Minibinder variants against 6,7-dimethyl-8-ribityllumazine synthase

The target is bacterial 6,7-dimethyl-8-ribityllumazine synthase: MGNMYSAKAVADGLKVAVCASRFNELVVTQLLDGALDALDRHSAGESDADVFWVPGSFELPATAKRLCDTGRYDGVLALGALIRGGTDHYDLLAAEVTKGLANLSMQSAVPVSFGVLTCDTLEQALERAGTKAGNKGADAMVSLIEMVNLSASIENPEE

The starting design and first reference is an 80-residue minibinder: SRYRLLKMKTLLQMLYNFFADSTSPKSIEKIFDIFREVFEDNGYDMKYVERAIEFLRQNPDASNDEFVALRDELVREAAQ

Co-folded model of the target and the binder:
């Protein structure tokens, strides 16, 4: 019988970094609030997060890499919102951020998770950063916690 | 190796997460192209990313649980 490879989202004892883009700051603040709430809800004790605001979503991959490279964090979360303005600039920026974060995930020794919305309208983005369609920042934090715990079990296969 | 399988699992999950977080057909196609490129650049068998993309095209409303079932199947196949 095969085994499922998963881990529980228990945040006790973890220190995470969150890098958040100020572009579309209204949406990203809601994503951040959801992420921090999720971290608290998955801790029996004190949750521990440092938050780093960057000017825009283009800065997210490089900042997340620097945070990973410090060795101070068990995991890194990147939050952002890209809303189409009817120009090709939107598509290029979304592609650069997506590829940068995917490549960082391959290169980094610590898990990286993200809640970076790519929406056609502000209304769609707000729906994904609130209670109506859930909160993608919260979802991303839960995923990060699970990946941090899974990575630890793989690197320490003593049981 | 188990590390490479974990990374493939992570990439497949990221693909779904970006797909689920996007409302734009143009953005979705770019997401697919990016993950094809990342799989190719890292030496993964392209059939795994293509099967994941095909699943998402055929099931645009797939839940995370439905995708996880496919993701884990693909990882098990790659482990053989």

All structures and binding effects described here are computed predictions, not measurements.

The first step is F18Y, whose predicted affinity trails that of the reference. Binder F18, on helix 1, lies against target T98 and F114. The tyrosine variant cannot be placed reliably on the target, but its added hydroxyl may be too bulky or too polar for this site.

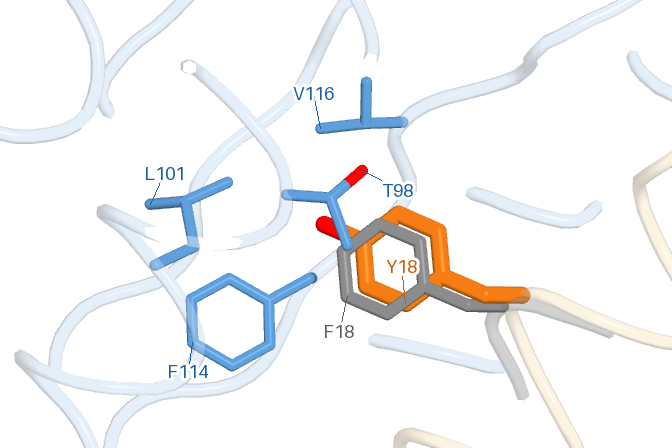
F18Y near target T98, L101 and F114, with the old side chain gray, the new one orange and target residues blue. Only one of the repeated predictions is pictured each time, with dashes for its possible hydrogen bonds; a bond that most other predictions lack is treated as absent in the text.

The modelled affinity of the M14K variant, set against the reference, comes out behind. Binder M14, on helix 1, nestles among target L101, A102, S105 and F114. Lysine yields no dependable complex, plausibly because burying a charge in this largely nonpolar patch is costly.

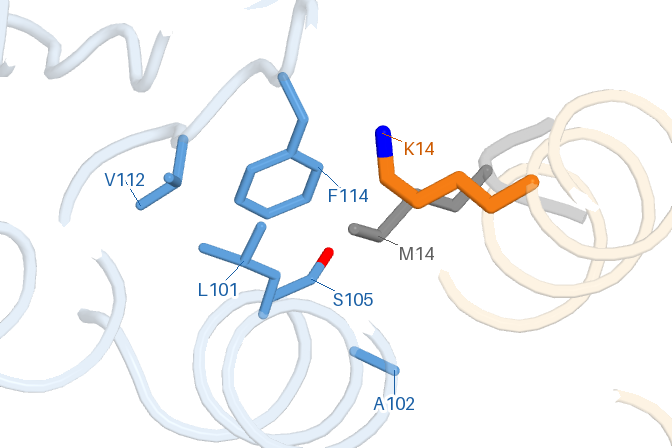
M14K with target L101, A102, S105 and F114.

If the binder undergoes L11W, its complex is expected to form less readily. Binder L11, also on helix 1, rests on target M106. The variant's binding mode is uncertain, though an indole ring may need more room than leucine leaves.

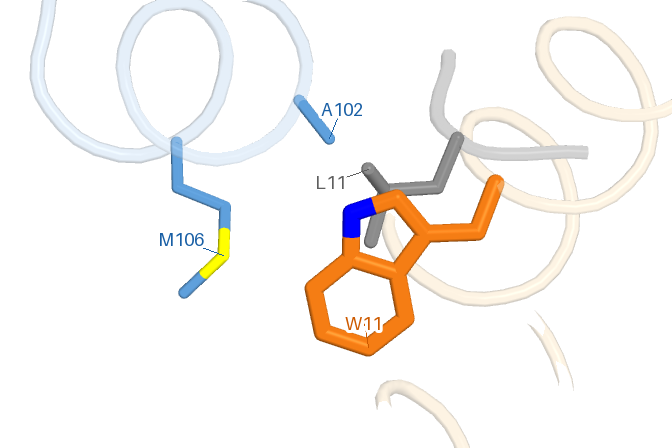
L11W beside target A102 and M106.

For the binder carrying K7W, predicted association is disfavored relative to the reference. From helix 1, binder K7 hydrogen-bonds to the backbone of target S105 and S108 and leans on M106. No trustworthy arrangement emerges with tryptophan, which probably cannot reproduce the bonds of lysine's flexible amine.

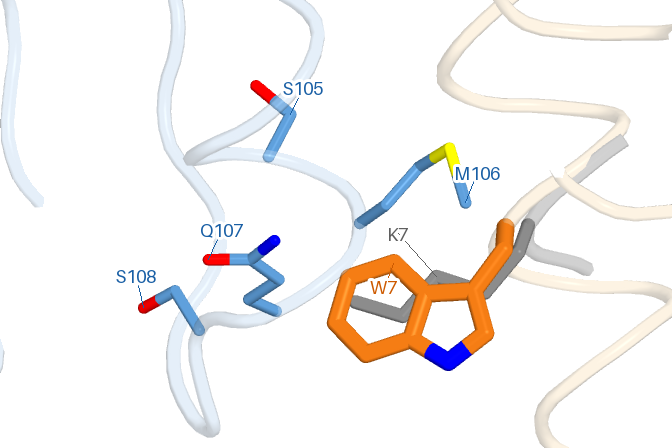
K7W with target S105, M106 and S108.

With N42M, the binder is predicted to bind less readily. Binder N42, on helix 2, also meets target M106. Methionine might seem a suitable nonpolar partner, but the variant's placement is unresolved, and the contacts do not explain the loss.

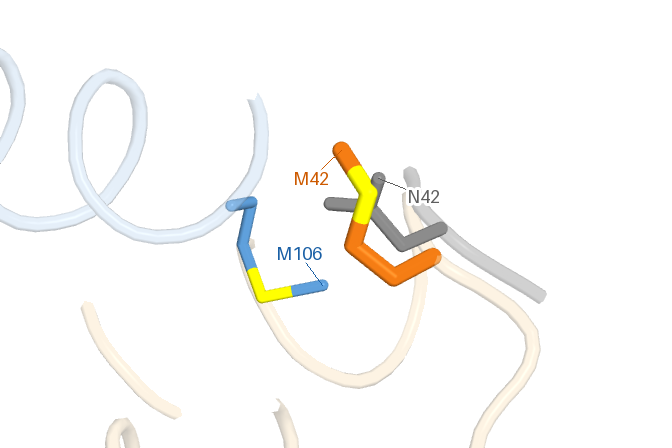
N42M next to target M106.

When E37D is introduced into the reference, computed binding holds steady. Binder E37, on helix 2, forms a salt bridge with target K99, whereas the shorter aspartate makes no lasting contact. The bridge therefore seems to contribute little. The reference keeps E37.

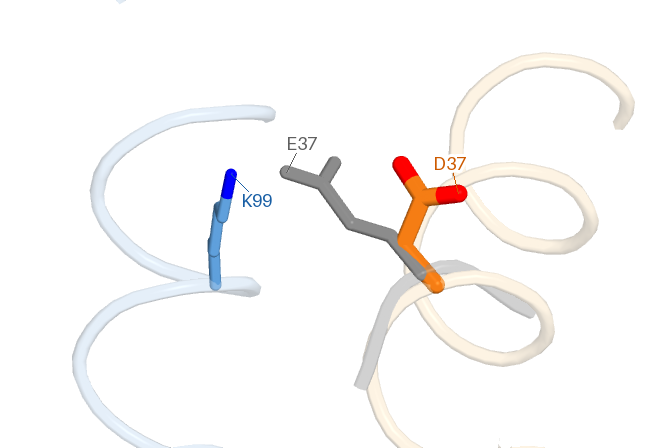
E37D and target K99.

The predicted affinity conferred by K26N roughly equals that of the reference. Binder K26, on helix 2, only grazes target R84 and D91, and asparagine has no persistent partner. Hydrogen bonds appear from binder D21 to target T118 and from binder S27 to target D91, without evident benefit. The mutation is not kept.

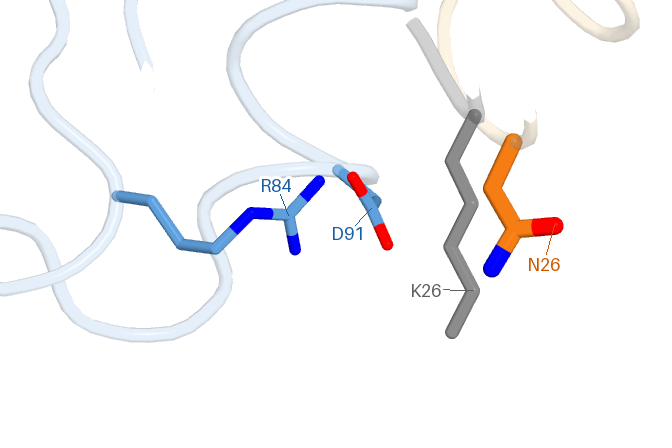
K26N near target R84 and D91.

The L6Y/F18Y variant comes out behind the reference in modelled affinity. Binder L6, on helix 1, sits on the nonpolar target residues M147, L150 and I154, while binder F18 meets target T98 and F114. Neither tyrosine can be positioned with confidence. Since F18Y is already unfavorable alone, this step says little about L6Y.

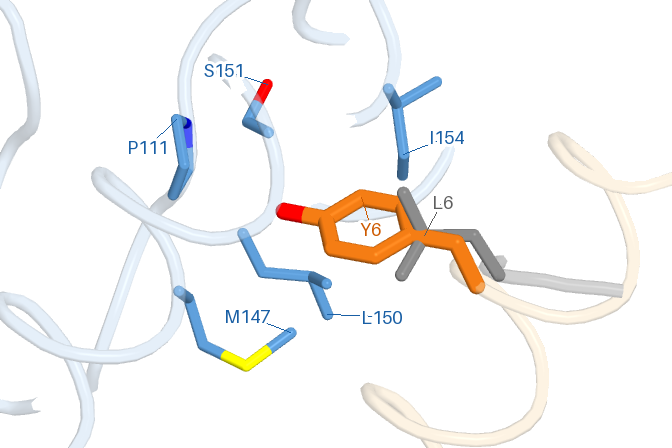
L6Y with target M147, L150 and I154.

If the binder takes on S22D/S24K, the complex is expected to form less readily. In the loop after binder helix 1, S22 hydrogen-bonds to target T118 and S24 to target R84. The variant has no reliable bound structure. Lysine may repel R84, or aspartate may disrupt the T118 bond, but the effects cannot be separated.

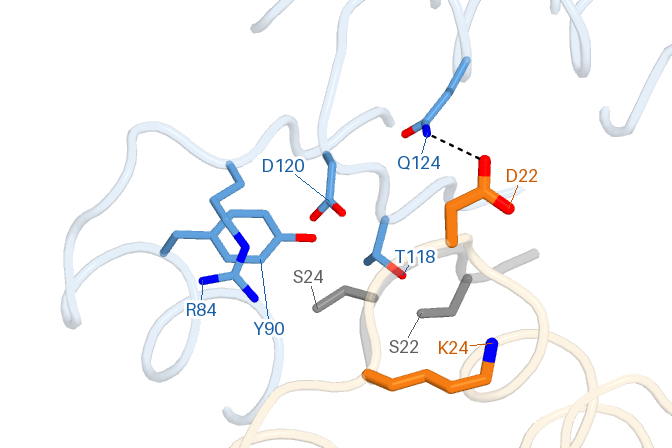
S22D/S24K with target R84, T118 and D120.

For the binder carrying S27V, predicted association is strongly favored over the reference. Binder S27, on helix 2, only brushes target R84, Y90 and D91, whereas valine settles against Y90, D91, A94 and T118. Its branched, nonpolar side chain likely fills space that serine leaves open. Binder T23 also gains contact with target R128, and binder K30 with target D91. This variant becomes the reference.

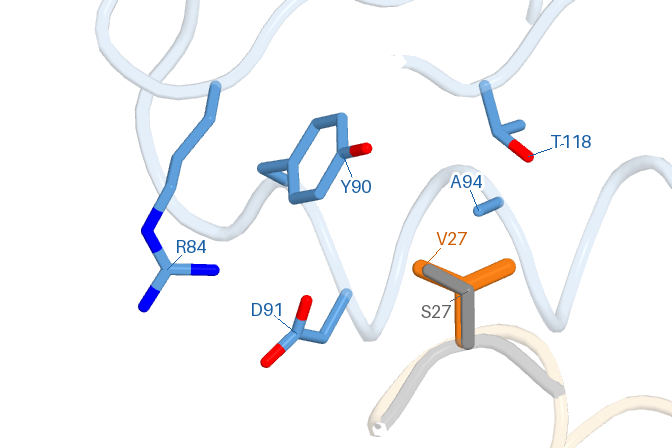
S27V among target Y90, D91, A94 and T118.

Given V38L/Y44L, the binder is modelled to bind less readily. On binder helix 2, V38 skims target A102, N103 and M106, and leucine skims only the first two. In the following loop, replacing Y44 removes its contact with target M106. Binder T10 and M14 pick up M106, but binder K7 loses both bonds to the target backbone and binder L6 leaves target L150. Helix 1 may thus sit less well, through either mutation or both.

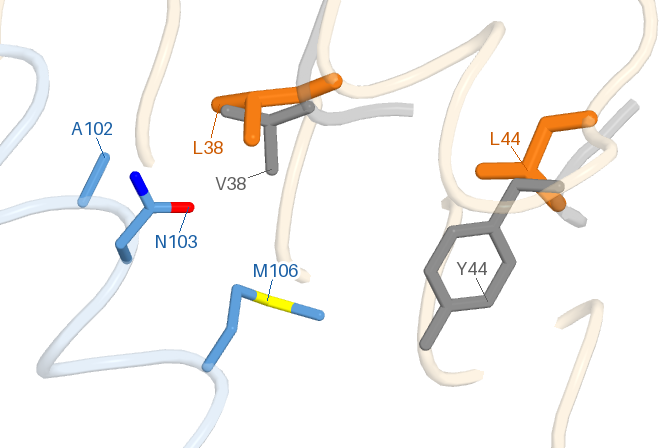
V38L/Y44L near target A102, N103 and M106.

When K30R/I31L enters the reference, predicted binding declines. On binder helix 2, K30 lies against target D91 and A95; arginine keeps A95 and forms a salt bridge with D91. Leucine at neighboring position 31 turns a marginal contact with target T98 into packing. Binder F35 also reaches T98, while binder F18 loses target L101. These mostly added contacts do not account for the decline.

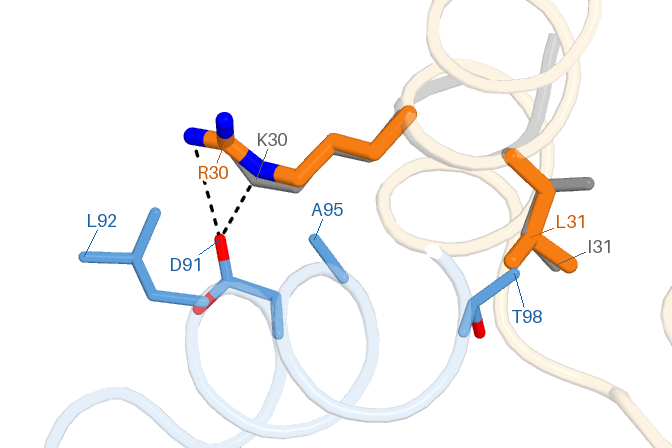
K30R/I31L with target D91, A95 and T98.

The computed affinity conferred by F18A far exceeds that of the reference. Binder F18 here touches target T98, L101 and F114, and alanine retains only F114. Along helix 1, binder N17 loses F114, but binder L6 gains target S151 and binder K9 gains target M147 and L150. A large ring at position 18 may keep the helix from seating well, which would also fit the F18Y result. F18A joins S27V in the reference.

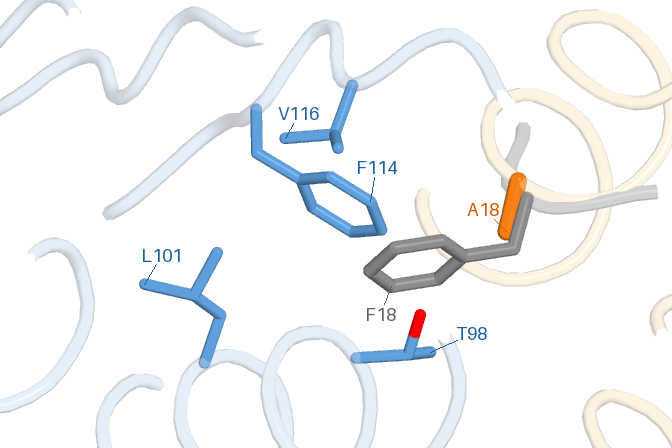
F18A with target T98, L101 and F114.

The predicted affinity of the I34V variant, set against the reference, comes out about even. Either side chain at this helix 2 position contacts target A95, T98 and K99, so isoleucine's extra carbon seems dispensable, although binder V27 loses target A94. The reference retains I34.

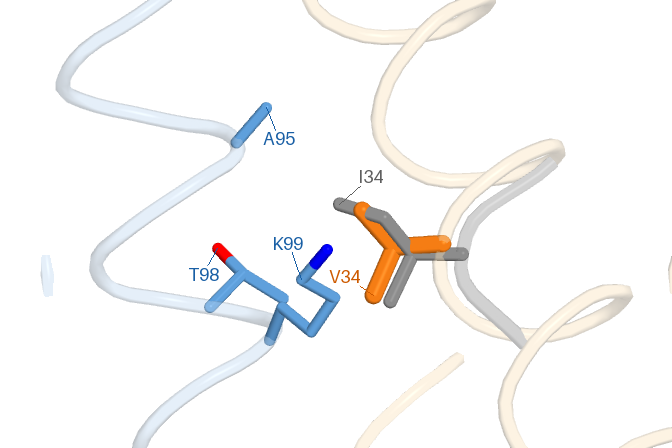
I34V against target A95, T98 and K99.

If the binder undergoes N17W/R71Y, its complex is predicted to form less readily. Binder N17, on helix 1, lightly touches target S113, F114, A140 and S143; tryptophan lies against D139 instead. On binder helix 4, tyrosine gives up R71's salt bridge with target E146 and finds no stable substitute. Binder K9 and Q13 also lose target M147. Added bulk, the missing charge pair or both could be responsible.

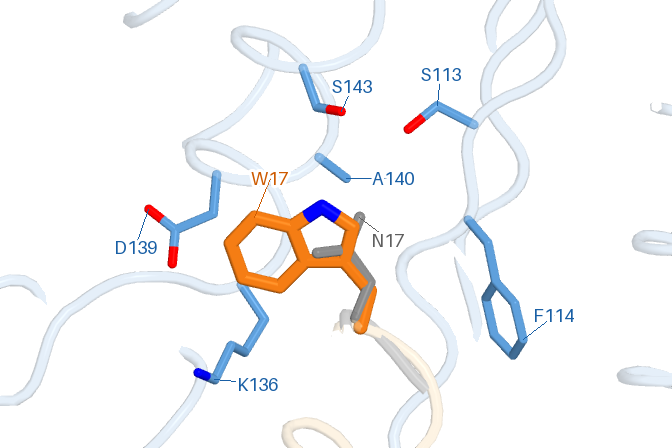
N17W near target F114, D139 and S143.

For the binder carrying D21S/K26E, modelled association is favored over the reference. At the end of binder helix 1, serine keeps D21's packing with target L117 and its backbone bond to T118, but drops the contacts with V116 and K136. Binder position 26 trades a salt bridge with target D91 for one with R84, despite the like charge of target D120 nearby. Binder S24 gains a hydrogen bond to R84 and now packs against target Y90 instead of bonding to it. Engaging R84 may help, but neither mutation is tested alone. Both are carried forward.

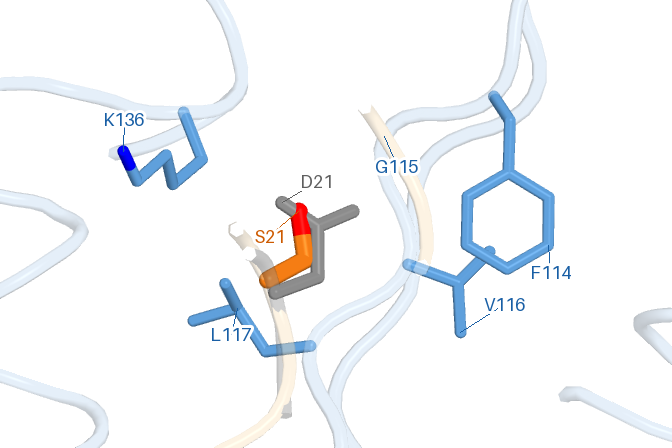
D21S with target V116, L117 and K136.

The best design overall, predicted to bind far better than the start, carries F18A/D21S/K26E/S27V: SRYRLLKMKTLLQMLYNAFASSTSPEVIEKIFDIFREVFEDNGYDMKYVERAIEFLRQNPDASNDEFVALRDELVREAAQ

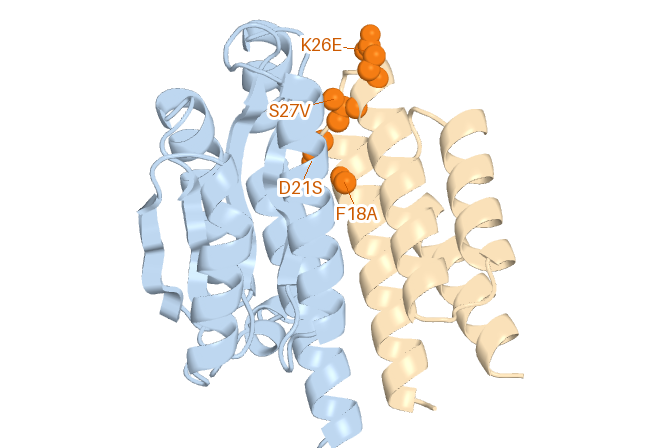
The final complex, with the target pale blue, the binder pale orange and side chains that differ from the start as orange spheres.

The predictions favor a binder with a nonpolar face of carefully matched size. The clearest preferences are a small residue, alanine, at position 18 against target F114, and a compact hydrophobic one, valine, at 27 against target Y90 and A94. Around these, the favored design keeps binder L6 on target L150 and I154, binder M14 between target L101 and F114, and binder L11, N42 and Y44 around target M106. Binder position 34 accepts isoleucine or valine.

Among polar positions, the predictions favor binder K7 for bonding to the target backbone, and an S21, S22, T23 and S24 stretch that hydrogen-bonds with target T118, D120, Q124 and R84. Binder E26 is supported only together with S21, while position 37 tolerates either acid. The models disfavor tyrosine at binder position 18, lysine at 14, tryptophan at 7 or 11, and methionine at 42. They also disfavor S22D/S24K, V38L/Y44L, K30R/I31L and N17W/R71Y as pairs, leaving the individual mutations unresolved.